# Tuning a minibinder against an antibiotic biosynthesis monooxygenase

Our target is antibiotic biosynthesis monooxygenase from an Actinomycetes bacterium.

The target sequence: MIVISGRMRFDPAHRDHALAEIAPVVAATATEEGNVHYRYYADLEDPNVLLLFEEWRDDEALQAHFAQPYVLSFLEQLPTLGMVEASVHRYDVSTKSLMG

The starting minibinder: SELAEKLRRIKALLQRFVRAVDEAGPYLRRKIEEAIAMLERILDTGEFSREEKEKFLGALAEIAMMAAMSGSSDDEDEEELVRAFRELLRALQQ

Modelled complex:
Amino acid sequence: MIVISGRMRFDPAHRDHALAEIAPVVAATATEEGNVHYRYYADLEDPNVLLLFEEWRDDEALQAHFAQPYVLSFLEQLPTLGMVEASVHRYDVSTKSLMG
Amino acid sequence: SELAEKLRRIKALLQRFVRAVDEAGPYLRRKIEEAIAMLERILDTGEFSREEKEKFLGALAEIAMMAAMSGSSDDEDEEELVRAFRELLRALQQ
Repeated sequence: MIVISGRMRFDPAHRDHALAEIAPVVAATATEEGNVHYRYYADLEDPNVLLLFEEWRDDEALQAHFAQPYVLSFLEQLPTLGMVEASVHRYDVSTKSLMG
Repeated sequence: SELAEKLRRIKALLQRFVRAVDEAGPYLRRKIEEAIAMLERILDTGEFSREEKEKFLGALAEIAMMAAMSGSSDDEDEEELVRAFRELLRALQQ
């Protein structure tokens, strides 16, 4: 299993535009067979900070995601989103267990 | 031949950035080297199957995402890397 954890800060003037570009990617990604989880979350104290949490069955599923036309289109729009800070981490996870 | 010219242009862009990527970390460097190796094989054989195209596009998109998401807004080498990968992605879509 592959986990992707992202944190992004947006210029307040561009935040609504960024959300509009993100929404179709989230919707389309949810239809991919190899996607286990893909959602953006707003930071509780700063609405201009978004967190991205992704779960992919394996590396092949993640690579197929990057080849999708809507992902490639999003990457072309990325410079227009007003992103001023970003960090993204990849985790190679051997086991996922429900706690409880 | 038109496809081959686009692929050679993309290869040249990737080669230019592999030197600049030391500060971006060894994972990104390895992904760029893998993409270059894919291009070299495709150019040598003259074949670019649907499966190979999908793998190559995925590799480029991941490289562009990592470059765009690296955390230094003041690094001119990162800015050039991101700009070149955007050109690469646009070239693949045309």

Every structure and binding effect we discuss is computed, not measured.

## Round 1: E62D

Engineered into the starting design, E62D is predicted to loosen binding. Glu62, on the binder's third helix, rests against the target's Phe66, and with aspartate the complex has no reliable pose. The charge is unchanged, so the glutamate's extra reach probably matters.

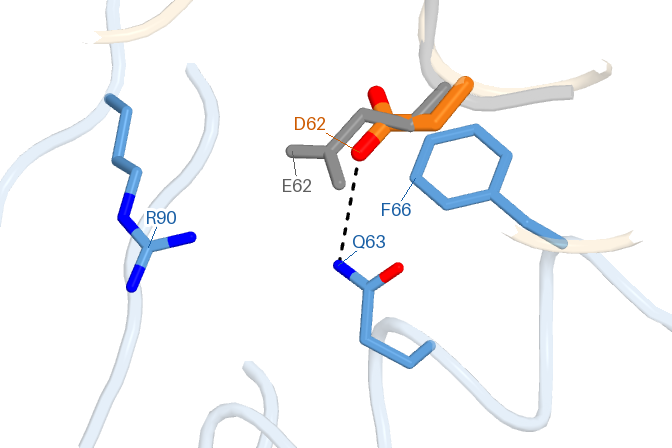
Here is E62D near Gln63, Phe66 and Arg90, with the old side chain gray, the new one orange and target residues blue. These views use one predicted model apiece and draw its polar contacts as dashes; the text goes by what most predictions agree on, which may be fewer bonds.

## Round 2: R86Y

R86Y is likely a wash for predicted binding. Arg86, on the binder's fourth helix, only grazes the target's Pro79. Tyrosine lies against the target's Leu72 and Glu76 and hydrogen-bonds to their backbone, yet brings no clear gain, so we keep arginine.

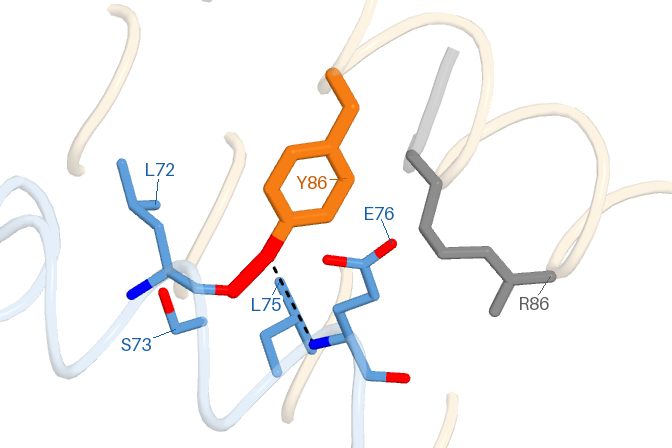
R86Y is shown with target Leu72, Ser73, Leu75 and Glu76, the old binder overlaid on the new pose.

## Round 3: M69F

All told, the M69F variant is predicted to bind no differently. Met69, on the binder's third helix, nestles among the target's Met8, Met83, Ala86 and Val88. Phenylalanine trades Met8 for Leu78, apparently an even exchange of hydrophobic contacts. Methionine stays.

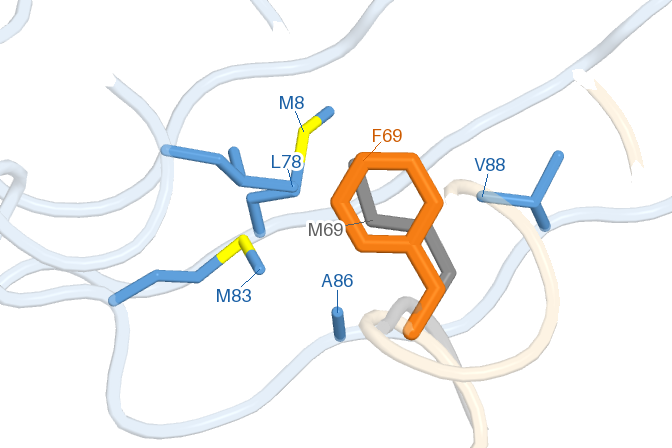
We see M69F among target Met8, Leu78, Met83, Ala86 and Val88.

## Round 4: R86K

Placed in the working design, R86K preserves modelled binding. Where arginine brushed the target's Pro79, lysine leans on its Glu76 and forms a salt bridge. Exposed charge pairs compete with water, which may be why this earns nothing. We leave it behind.

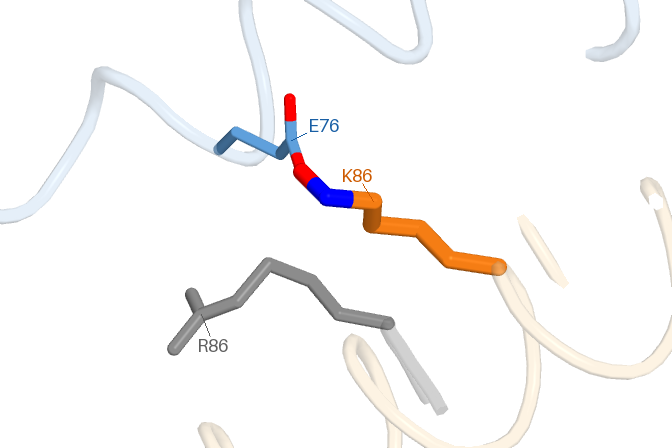
R86K appears beside target Glu76, with the old binder superimposed on the new pose.

## Round 5: M69Y

We expect M69Y to be a wash. Tyrosine keeps methionine's contacts with the target's Met83, Ala86 and Val88 but gives up Met8. This patch seems to accept either aromatic ring without preferring it, and Met69 remains.

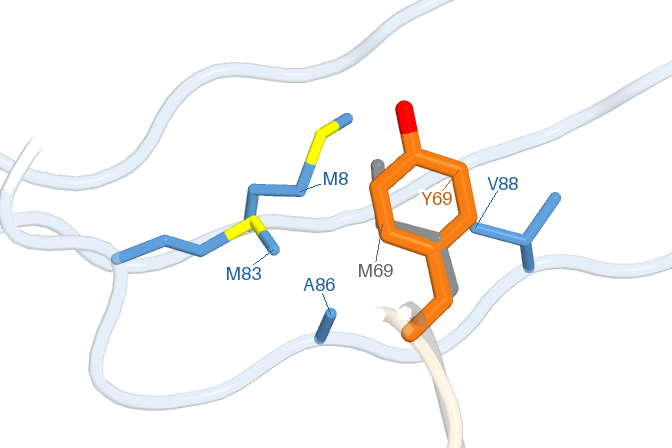
This view shows M69Y with target Met8, Met83, Ala86 and Val88.

## Round 6: M65N

Overall, the M65N variant is predicted to bind more weakly. Met65, on the binder's third helix, covers the target's Phe66 and Leu75, while asparagine leaves the docking uncertain. A short, polar amide is presumably a poor partner for these oily side chains, so we keep methionine.

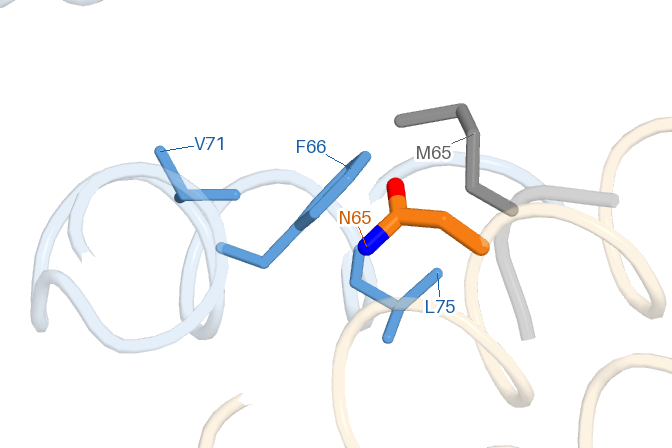
M65N is drawn with target Phe66, Val71 and Leu75.

## Round 7: E54Y

Built into the working design, E54Y leaves predicted binding about the same. Glu54, early in the binder's third helix, skims the target's Ala67. Tyrosine settles against the target's Ala64 and Ala67, but these small side chains may offer too little surface to matter. Glutamate stays.

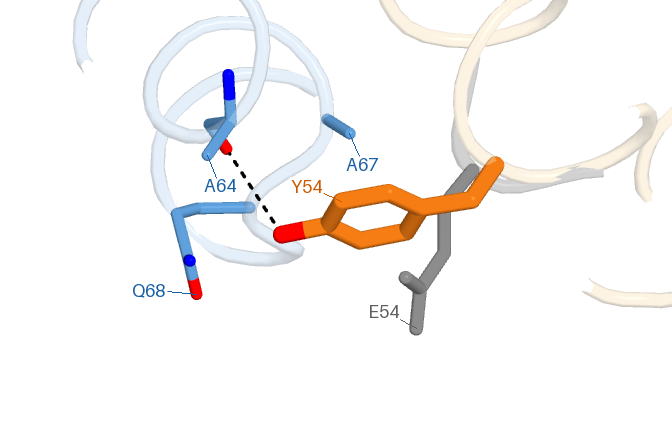
Here E54Y sits near target Ala64, Ala67 and Gln68.

## Round 8: G71R

G71R is likely neutral in the model. Gly71, in the loop after the binder's third helix, has only a glancing contact with the target's Ala86. Arginine finds no lasting partner on the target, and we do not adopt it.

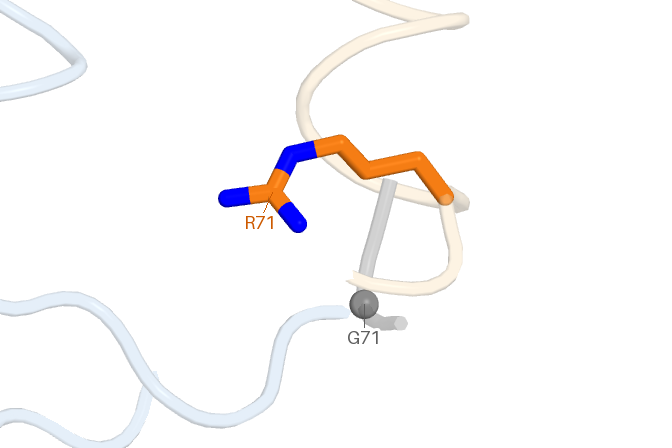
G71R is shown with the old binder overlaid on the new pose and no target residue near enough to draw.

## Round 9: L57V

Taken as a whole, the L57V variant is predicted to bind more strongly. Leu57, on the binder's third helix, hardly meets the target's Ala67 and Leu72, whereas valine sits against both. A smaller side chain making better contact suggests that the helix can now seat more closely. L57V joins the working design.

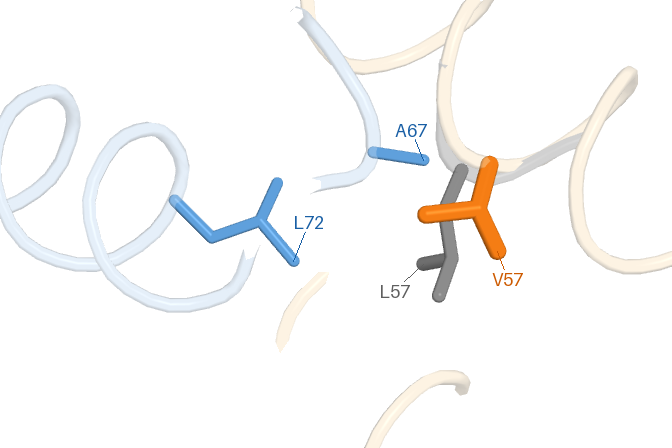
We see L57V with target Ala67 and Leu72.

## Round 10: A68V

Added to this new working design, A68V preserves computed binding. Ala68, on the binder's third helix, grazes the target's Leu78, and valine makes fuller contact. The binder's Met66 also reaches the target's Val88. The extra packing brings no evident benefit, so alanine stays.

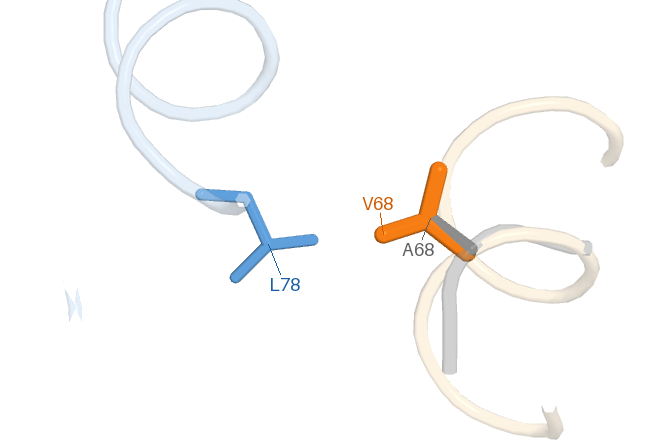
This close-up shows A68V beside target Leu78.

## Round 11: F85Y

F85Y is predicted to be a wash. Phe85, on the binder's fourth helix, lies against the target's Leu72 and Leu75. Tyrosine keeps Leu72, loses Leu75 and hydrogen-bonds to the backbone of the target's Phe66. Gain and loss may cancel, and we retain phenylalanine.

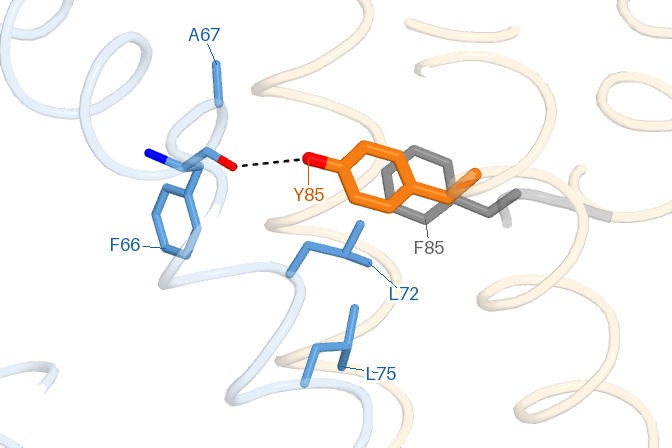
F85Y appears with target Phe66, Ala67, Leu72 and Leu75.

## Round 12: G58Y

All told, the G58Y variant is predicted to bind far more weakly. Gly58, on the binder's third helix, lightly touches the target's Gln63, Phe66 and Ala67. With tyrosine, no convincing pose emerges. There is probably no room for a ring where these helices meet, so glycine stays.

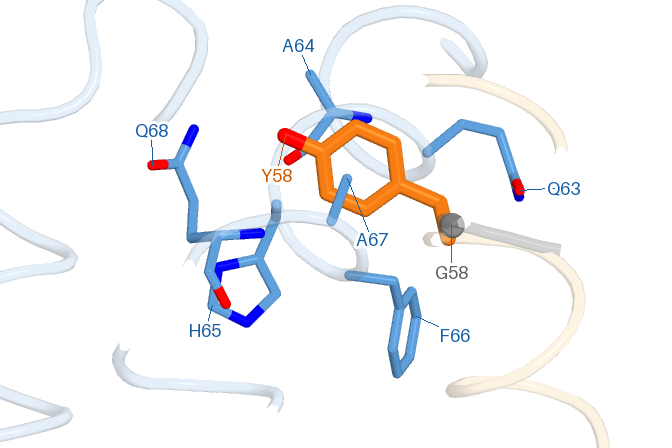
G58Y is laid onto the earlier design's pose, beside target residues Gln63 through Gln68.

## Round 13: A61G

Engineered into the working design, A61G tightens predicted binding. Ala61, on the binder's third helix, presses on the target's Phe66, while glycine merely brushes Phe66 and Leu75. Meanwhile the binder's Arg86 shifts its packing from the target's Glu76 to Leu72. Glycine usually costs helix stability, but losing the methyl group may let the surfaces settle together. We carry A61G forward.

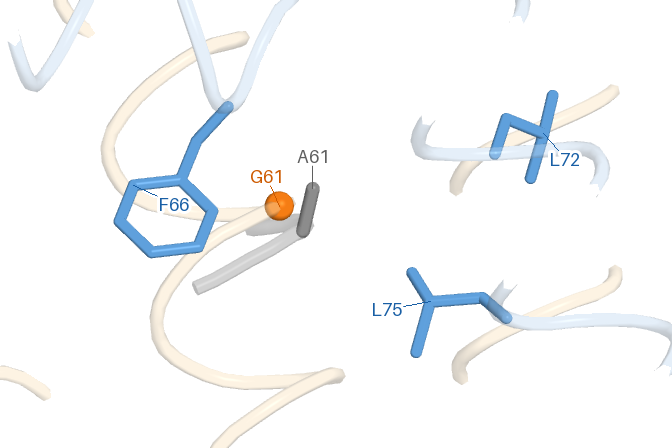
Here is A61G with target Phe66, Leu72 and Leu75.

## Round 14: Y27M

Y27M is likely a setback for modelled binding. Tyr27, on the binder's second helix, lies against the target's Arg90 and hydrogen-bonds to it, and methionine holds neither interaction. The binder's Lys31 also ends up near the like-charged Arg90, and its Met69 loses the target's Met8. Tyrosine appears to anchor this side, so it stays.

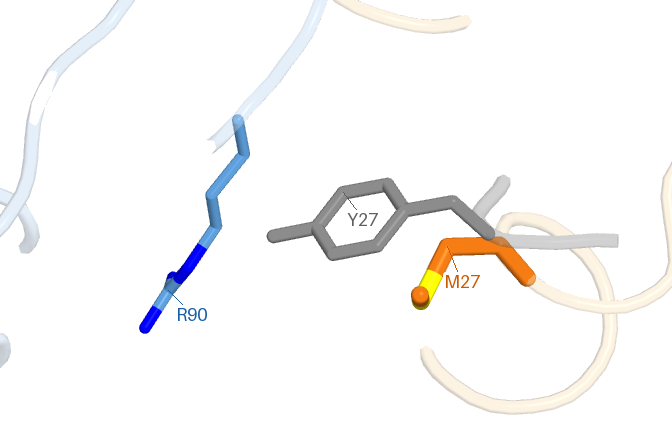
Y27M is shown next to target Arg90.

## Round 15: V82W

On balance, the V82W variant is predicted to bind more weakly. Val82, on the binder's fourth helix, touches the target's Glu76, and tryptophan adds Leu75. But the binder's Arg86 moves its packing from the target's Leu72 back to Glu76, hinting that the bulky ring disturbs the fit. We keep valine.

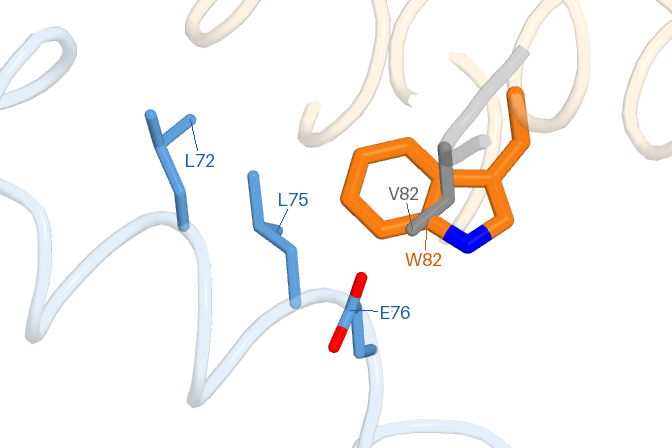
We see V82W with target Leu72, Leu75 and Glu76.

## Round 16: E79A

Introduced into the working design, E79A tightens computed binding. Neither glutamate nor alanine at this position on the binder's fourth helix keeps in touch with the target, so contacts do not explain the gain. Alanine may steady the helix, or shedding a negative charge may suit this acidic target. E79A is carried forward.

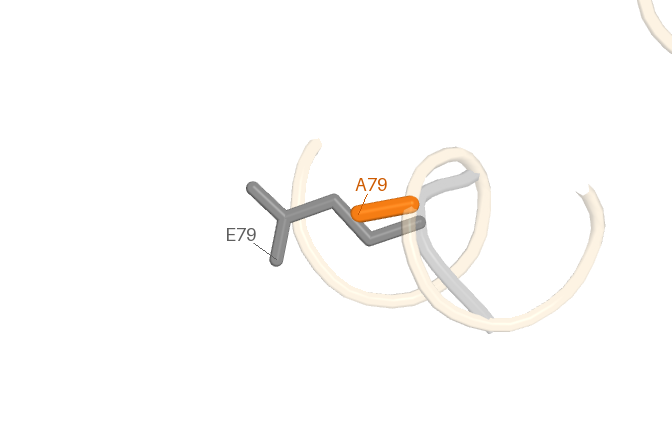
E79A is shown alone, with no target residue close enough to draw.

## Round 17: A64F

A64F is predicted to be a major setback. Ala64, on the binder's third helix, contacts the target's Leu75, and so does phenylalanine. But the binder's Met65, Met66 and Val82 lose the target's Phe74, Val88 and Leu75, respectively, and its Lys31 nears the target's positive Arg90. The ring seems to wedge the surfaces apart, so alanine remains.

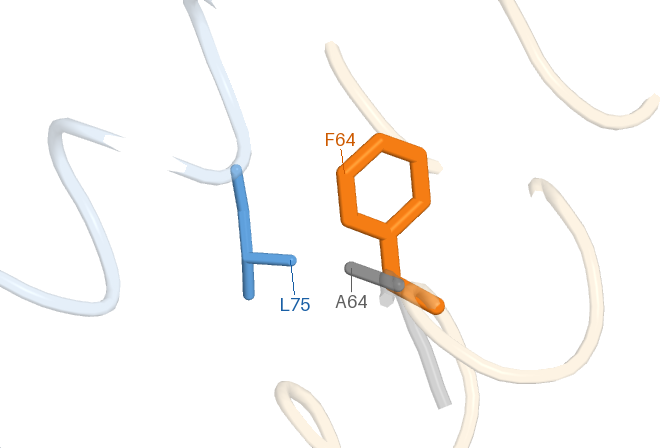
This view shows A64F against target Leu75.

## What this target wants from a binder

The best design overall is L57V/A61G/E79A, with a confidently modelled interface and far better predicted binding than the start.

Its sequence: SELAEKLRRIKALLQRFVRAVDEAGPYLRRKIEEAIAMLERILDTGEFSREEKEKFVGALGEIAMMAAMSGSSDDEDEAELVRAFRELLRALQQ

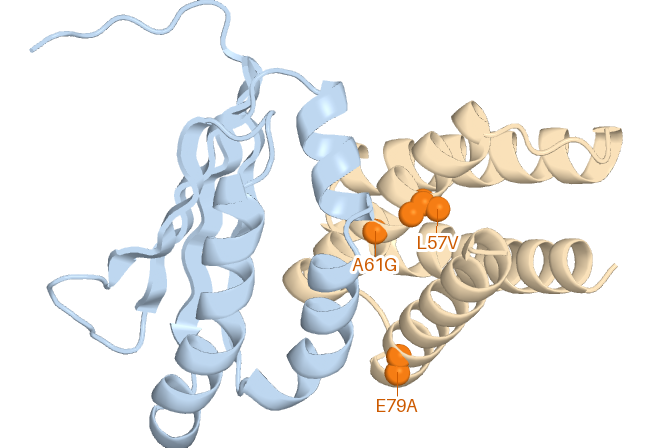
The whole final complex shows the target in pale blue, the binder in pale orange and side chains that differ from the start as orange spheres.

The predictions favor a close hydrophobic fit along the binder's third helix. Met65 covers the target's Phe66, Phe74 and Leu75, and appears to need a long nonpolar side chain. The binder's Met69 meets the target's Met8, Met83, Ala86 and Val88, where phenylalanine or tyrosine serves about equally, and its Met66 also touches Val88.

Alongside these, the models favor small binder residues: Val57 against the target's Ala67, glycines at 58 and 61 near its Phe66, and Ala64 against its Leu75. On the fourth helix, the binder's Val82, Phe85, Arg86 and Leu89 together cover the target's Leu72, Leu75 and Glu76. Position 86 tolerates lysine or tyrosine, as tested in the starting design, and away from the interface, position 79 does better with alanine than glutamate.

Among polar contacts, the predictions favor the binder's Tyr27, with its ring and hydrogen bond at the target's Arg90, and the full length of its Glu62, which in the final design rests on the target's Phe66 and hydrogen-bonds to Gln63.

They argue against large rings at binder positions 58, 64 and 82, shortening Glu62, a small polar residue at 65, and giving up Tyr27. Extra contacts alone earn little in these models, and every substitution we keep makes a side chain smaller.